# A helical minibinder for a MarR-type protein

A lone histidine sits in a loop of the binding site, on a surface otherwise assembled from hydrophobic, polar and charged side chains. The target is an HTH MarR-type domain-containing protein from Lactobacillaceae, and the binder is a helical miniprotein of 65 residues. No binder described here has been made or tested; all structures and binding effects are predictions.

Target sequence: MKMAHTFYTDCSYFTAAKYTREITRIANQDFKPTGMPAAYAYILLTLEDYDELSINDLVDLLGYERSSLMRMLDKLAKQQLIEIDQVSHKNRIRLAAGSADMLKLANECLTTYSAHSQQLLGATVSKALTSGLVAATSQLQK

Starting binder: MLREFRNKLREAYDYYVFNLRVAGYKYERDRAARAPGARRKFRRLLRQARRWYREDLRKVFAEFQ

The binder's first helix lies across target residues Ile55, Met70, Leu73 and Ile84, while its second reaches the loop carrying that histidine, His89. Each variant makes one change to the reference, the best design so far, which is initially the starting binder.

## 1. Asp14→Glu

After Asp14→Glu, the binder is predicted to show about the same affinity as the reference. Asp14, on the first helix, rests against target Met70, whereas the longer glutamate only grazes Met70 and Ser67. Nearby, binder Tyr15 trades target Arg66 and Met70 for His89 and Asn91, and binder Glu11 leaves Arg66. Gains and losses may cancel, and Asp14 stays.

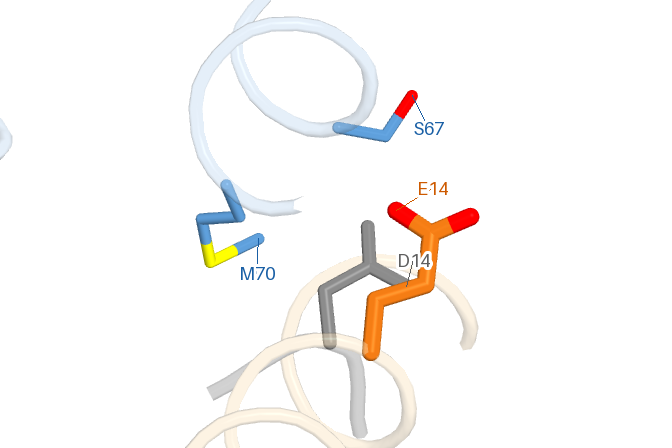
Asp14→Glu beside target Ser67 and Met70, with the old side chain gray, the new one orange and target residues blue. In every panel, a dashed line is a polar contact in that particular model; the text goes by what most predictions agree on, which may be fewer bonds.

## 2. Tyr25→Trp

Swapped into the reference, Tyr25→Trp does not appreciably alter predicted binding. Both rings lie against Ala77 and Lys78 on a target helix, so the larger indole finds no new partner. Tyrosine is retained.

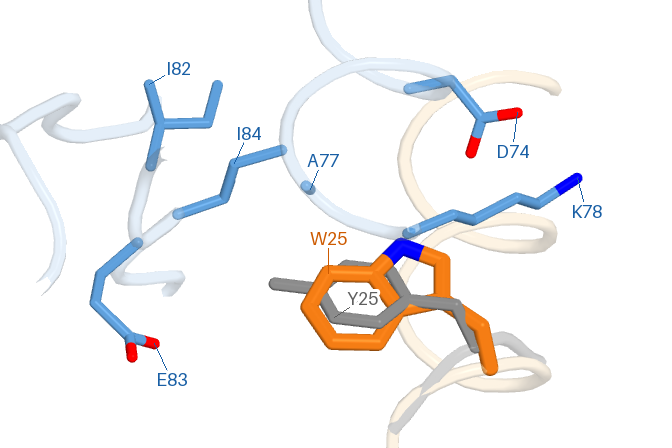
Tyr25→Trp with target residues including Asp74, Ala77, Lys78 and Ile84.

## 3. Tyr25→Phe

The change modeled here is Tyr25→Phe, and it appears to impair binding severely. The complex no longer has a reliable predicted arrangement. Unlike tyrosine and tryptophan, phenylalanine has no polar group on its ring, which may matter beside charged target residues. Yet Tyr25 makes no hydrogen bond to the target in the reference, so its contacts do not explain the loss.

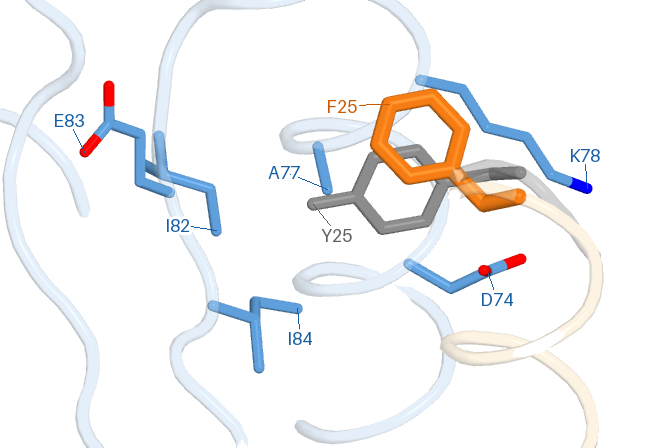
Tyr25→Phe with target residues including Asp74, Ala77, Lys78 and Ile84.

## 4. Val22→Phe

After Val22→Phe, the binder is expected to show a large loss in affinity. Val22, on the first helix, fits against target Ile84 and Gln86; with phenylalanine, the binder cannot be placed with confidence. A rigid benzyl group probably demands more room than this spot offers.

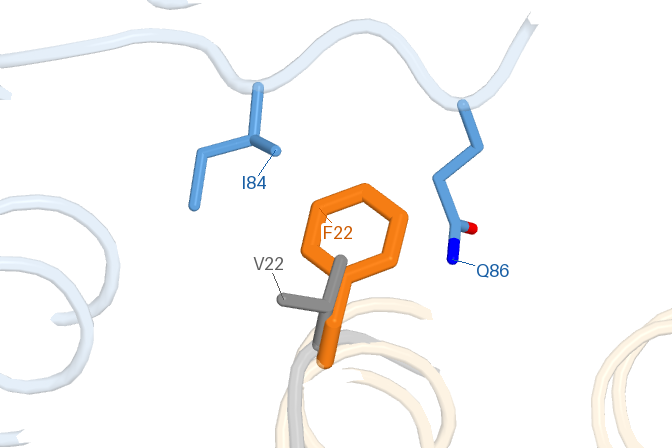
Val22→Phe beside target Ile84 and Gln86.

## 5. Tyr25→Ala

Introduced into the reference, Tyr25→Ala weakens predicted binding. The ring that covers target Ala77 and Lys78 is gone, and the binder settles differently, with Ala25 just brushing the target stretch from Lys32 to Gly35. This suggests that the ring helps hold the first helix in place. The change is discarded.

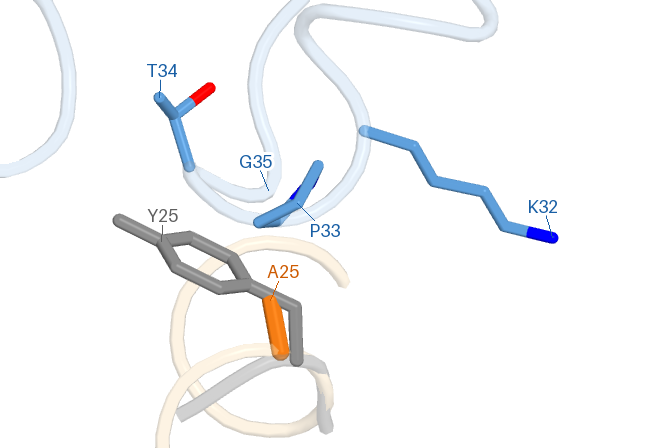
Tyr25→Ala, with the old binder laid onto the new pose, near target Lys32, Pro33, Thr34 and Gly35.

## 6. Asn19→Leu

This model carries Asn19→Leu, which appears to leave binding essentially unaffected. Leucine gives up asparagine's hydrogen bond to target Asn91 and leans on Gln86, which loses its bond to binder Lys26. Binder Tyr15 switches its hydrogen bonding from target Arg66 to Asn91 and the His89 backbone, perhaps compensating. Asn19 remains.

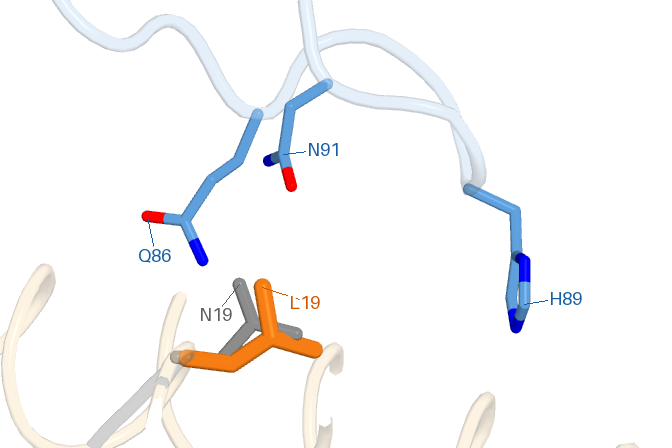
Asn19→Leu beside target Gln86, His89 and Asn91.

## 7. Glu11→Leu

After Glu11→Leu, computed affinity is on a par with the reference. Either side chain, early in the first helix, lies against target Arg66. The glutamate forms no salt bridge in this reference, which may be why its charge is dispensable. The change is not adopted.

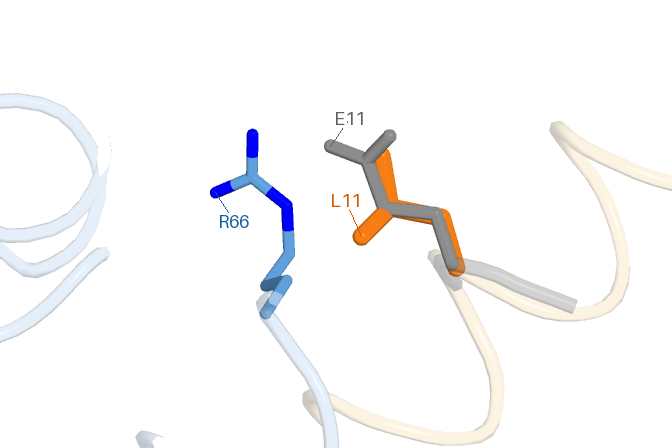
Glu11→Leu beside target Arg66.

## 8. Phe18→Tyr

Placed in the reference, Phe18→Tyr sharply impairs predicted binding. Phe18 projects from the first helix among target Ile55, Met70, Leu73, Ile84 and Asn91, and tyrosine keeps only Ile55 and Met70. A hydroxyl is costly to bury without a hydrogen-bond partner, and it probably keeps the ring from seating in this largely hydrophobic pocket.

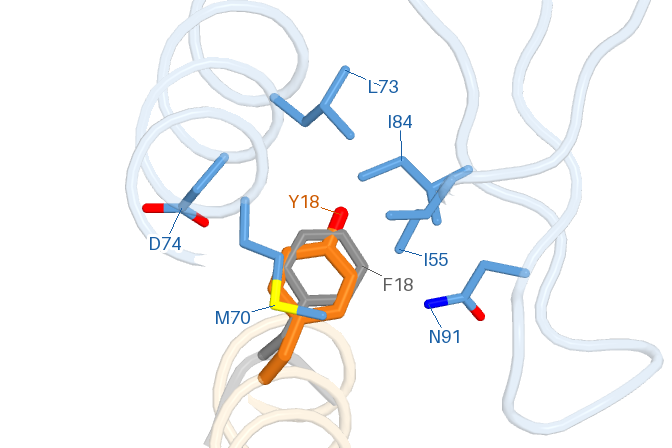
Phe18→Tyr among target Ile55, Met70, Leu73, Asp74, Ile84 and Asn91.

## 9. Tyr15→Arg

What is modeled next is Tyr15→Arg, and it appears to weaken binding greatly. In the reference, Tyr15 touches target Ile55 and Met70 and hydrogen-bonds to Arg66. Arginine scarcely reaches Met70, and binder Glu11 also loses contact with Arg66. Likely causes are the missing aromatic surface and repulsion between the arginines.

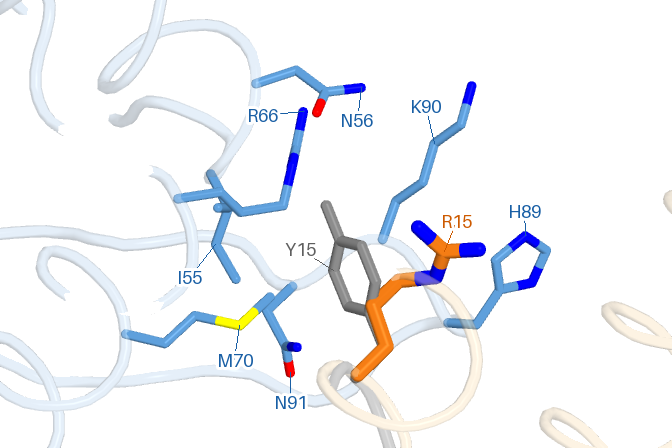
Tyr15→Arg with target residues including Ile55, Arg66, Met70 and His89.

## 10. Glu11→Met

After Glu11→Met, the binder is predicted to roughly match the reference in affinity. Methionine lies along target Arg66, as glutamate and leucine do. Binder Tyr15 again exchanges Arg66 for His89 and Asn91, while binder Lys26 loses its hydrogen bond to target Gln86. Position 11 seems tolerant, and glutamate stays.

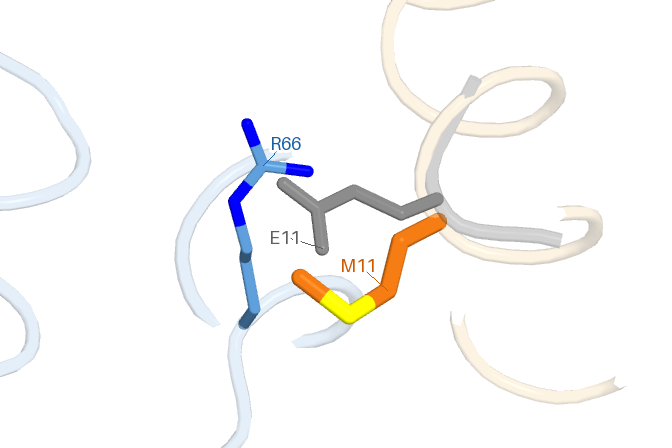
Glu11→Met beside target Arg66.

## 11. Phe18→Gln

Substituted into the reference, Phe18→Gln severely reduces predicted binding, and no dependable binding mode emerges. A flexible, polar amide is presumably a poor replacement for the ring against target Ile55, Met70, Leu73 and Ile84. As with tyrosine, the pocket seems to resist polarity.

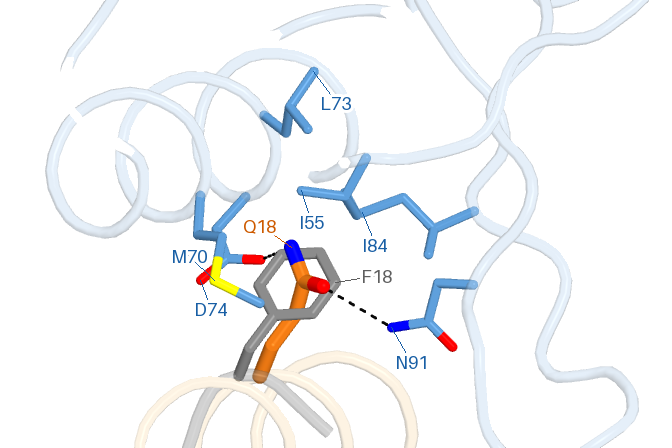
Phe18→Gln among target Ile55, Met70, Leu73, Asp74, Ile84 and Asn91.

## 12. Asn19→Gln

The modeled change is Asn19→Gln, and it appears to enhance binding. Gln19 keeps the hydrogen bond to target Asn91 and adds hydrogen bonding to Gln86, including a backbone interaction. An extra methylene plausibly lets the amide bridge these loop residues, which leucine cannot do.

Binder Tyr15 also turns from target Arg66 and Met70 to His89 and Asn91, and binder Phe18 loses touch with Asn91. Similar shifts occur in neutral variants, so the bridge is the likelier source of the gain. This variant becomes the reference.

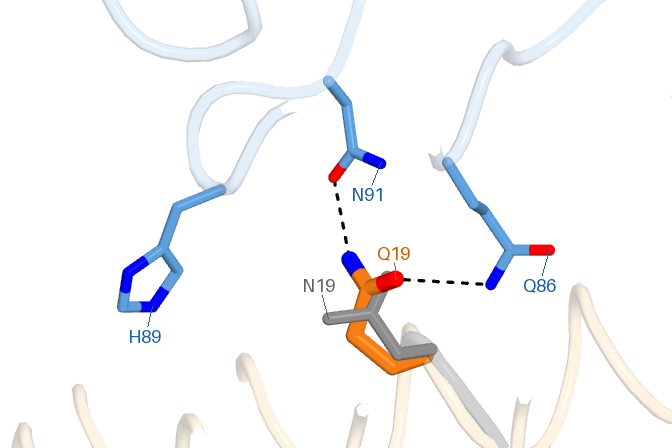
Asn19→Gln beside target Gln86, His89 and Asn91.

## 13. Tyr15→Trp

After Tyr15→Trp, the binder is expected to lose affinity relative to the new reference. Tyr15 now rests on target Ile55 and His89 and hydrogen-bonds to Asn91 and the His89 backbone. Tryptophan spreads over Ile55, Arg66, Met70 and Lys90 but forms neither bond. Broader contact apparently cannot replace the well-placed hydroxyl.

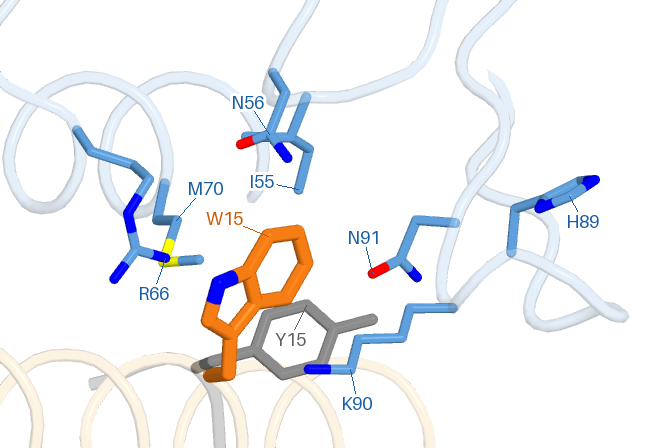
Tyr15→Trp with target residues including Ile55, Arg66, Met70, His89, Lys90 and Asn91.

## 14. Asp56→Leu

Swapped into the reference, Asp56→Leu greatly impairs computed binding. Asp56, on the second helix, hydrogen-bonds to target His89. Leucine still touches the imidazole but has no side-chain acceptor, which suggests that the polar pairing is what makes this contact valuable.

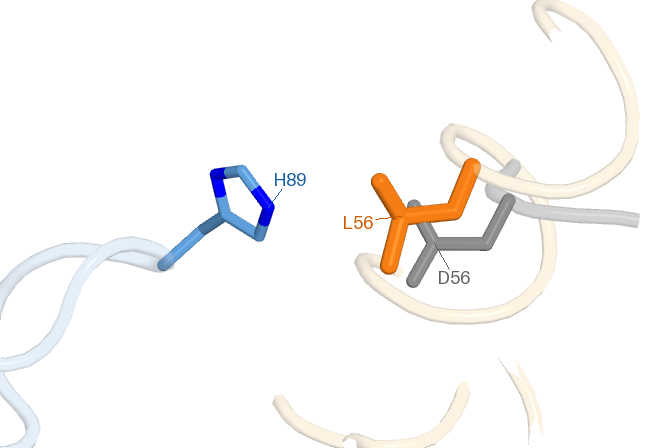
Asp56→Leu beside target His89.

## 15. Val22→Ile

Here the model carries Val22→Ile, which appears to strengthen binding. Isoleucine meets the same target residues, Ile84 and Gln86, and binder Phe18 gains contact with target Asp74. One added carbon on the same β-branched framework probably fills the space more snugly, without the bulk of phenylalanine. Ile22 joins Gln19 in the reference.

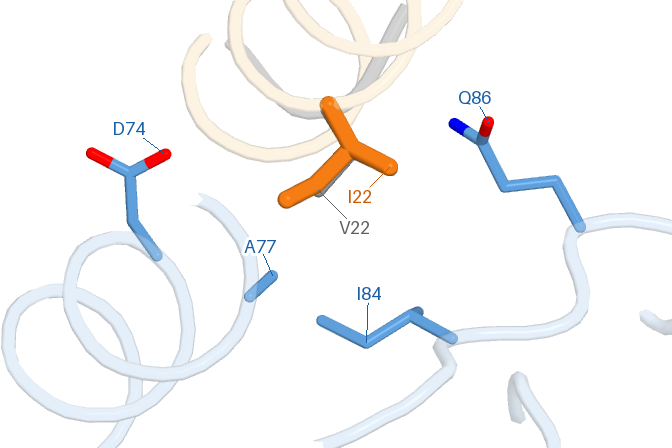
Val22→Ile with target Asp74, Ala77, Ile84 and Gln86.

## 16. Tyr25→His

After Tyr25→His, the binder is predicted to gain affinity. In the current reference, Tyr25 lies on target Ala77 and Lys78 and hydrogen-bonds to the Ala77 backbone. Histidine preserves the packing but bonds instead to the side chain and backbone of target Asp74. The compact polar ring seems better matched to this helix, even though binder Leu45 slips away from target Gln86. His25 is carried forward.

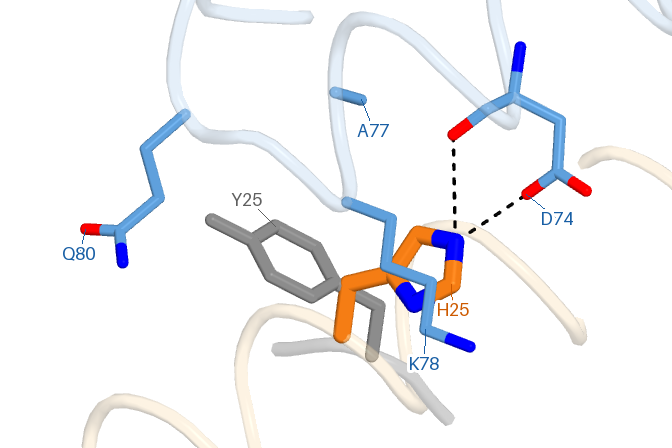
Tyr25→His with target Asp74, Ala77, Lys78 and Gln80.

## 17. Leu45→Asn

Introduced into the reference, Leu45→Asn causes a large drop in predicted binding. Both side chains, on the second helix, only skim target Gln86, so direct contacts do not explain it. Elsewhere, binder Gln48 loses its hydrogen bond to the Gln86 backbone, while binder Tyr15 gains packing against target Asn91. Asparagine is a poorer helix former than leucine and may unsettle the binder itself.

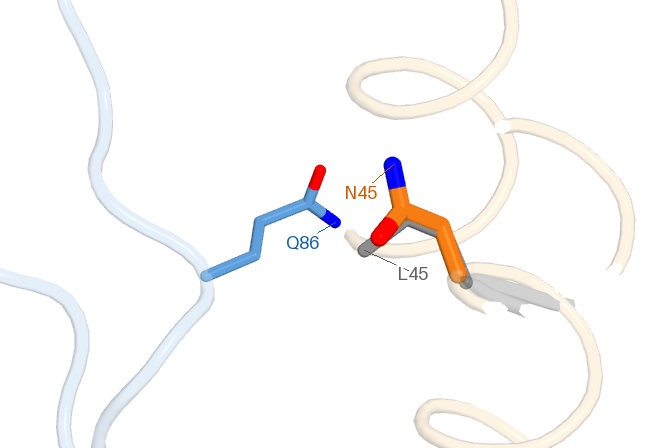
Leu45→Asn beside target Gln86.

## 18. Tyr15→Ile

What is modeled in this case is Tyr15→Ile, and it appears to impair binding. Isoleucine touches target Met70, Lys90 and Asn91 in place of Ile55 and His89, and tyrosine's hydrogen bonds to the loop disappear. Binder His25 and Gln48 also lose their bonds to the target backbone. New packing by binder His25, Leu45 and Trp52 apparently does not make up the difference, and Tyr15 stays.

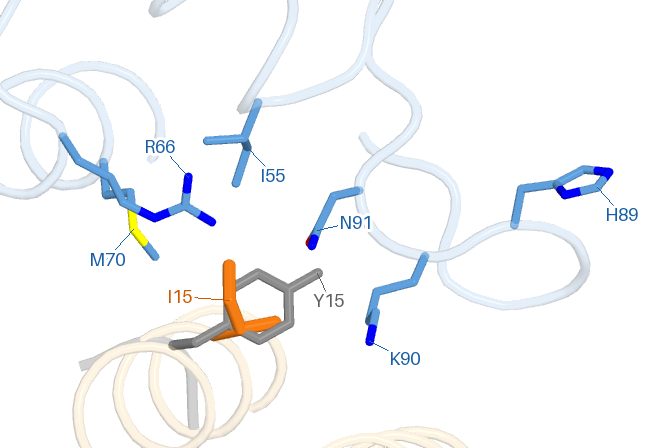
Tyr15→Ile with target Ile55, Arg66, Met70, His89, Lys90 and Asn91.

## The resulting design

The best design combines Asn19→Gln, Val22→Ile and Tyr25→His. It is predicted to bind far better than the starting binder, and its interface is modeled with confidence.

Final binder: MLREFRNKLREAYDYYVFQLRIAGHKYERDRAARAPGARRKFRRLLRQARRWYREDLRKVFAEFQ

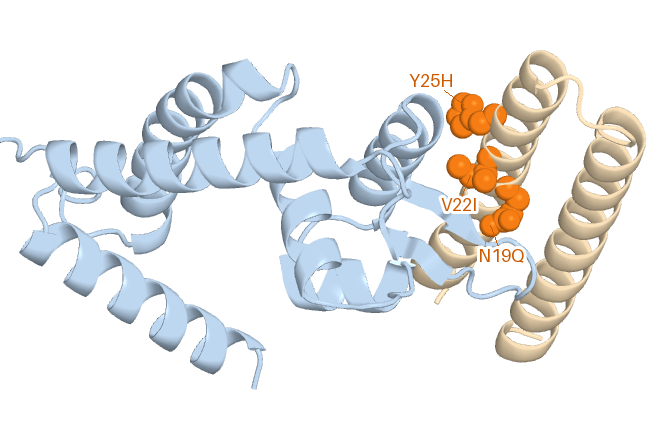
The final complex, with the target pale blue, the binder pale orange and the side chains that differ from the start as orange spheres.

## What the target asks of a binder

The predictions favor a closely fitted hydrophobic center. Binder position 18 calls for a nonpolar ring, phenylalanine, against target Ile55, Met70, Leu73 and Ile84. Position 22 suits a branched aliphatic residue beside Ile84 and Gln86, with isoleucine preferred to valine.

Around that center, they favor hydrogen-bonding side chains of suitable reach. Binder Tyr15, Gln19 and Asp56 hold the target loop from Gln86 to Asn91. Position 25 does best with a ring bearing a polar group, especially histidine, which engages target Asp74. Binder Trp52 on the loop, Lys26 at target Ile84 and Gln86, and Arg29 paired with target Glu83 also form part of the modeled interface, though no variant tests them.

Position 11 accepts leucine or methionine and position 14 accepts glutamate, without predicted benefit. The models disfavor added polarity at 18, a bulky ring at 22, phenylalanine or alanine at 25, and arginine, tryptophan or isoleucine at 15. On the second helix, they argue against trading Asp56 for leucine, or Leu45 for asparagine, however little Leu45 touches the target.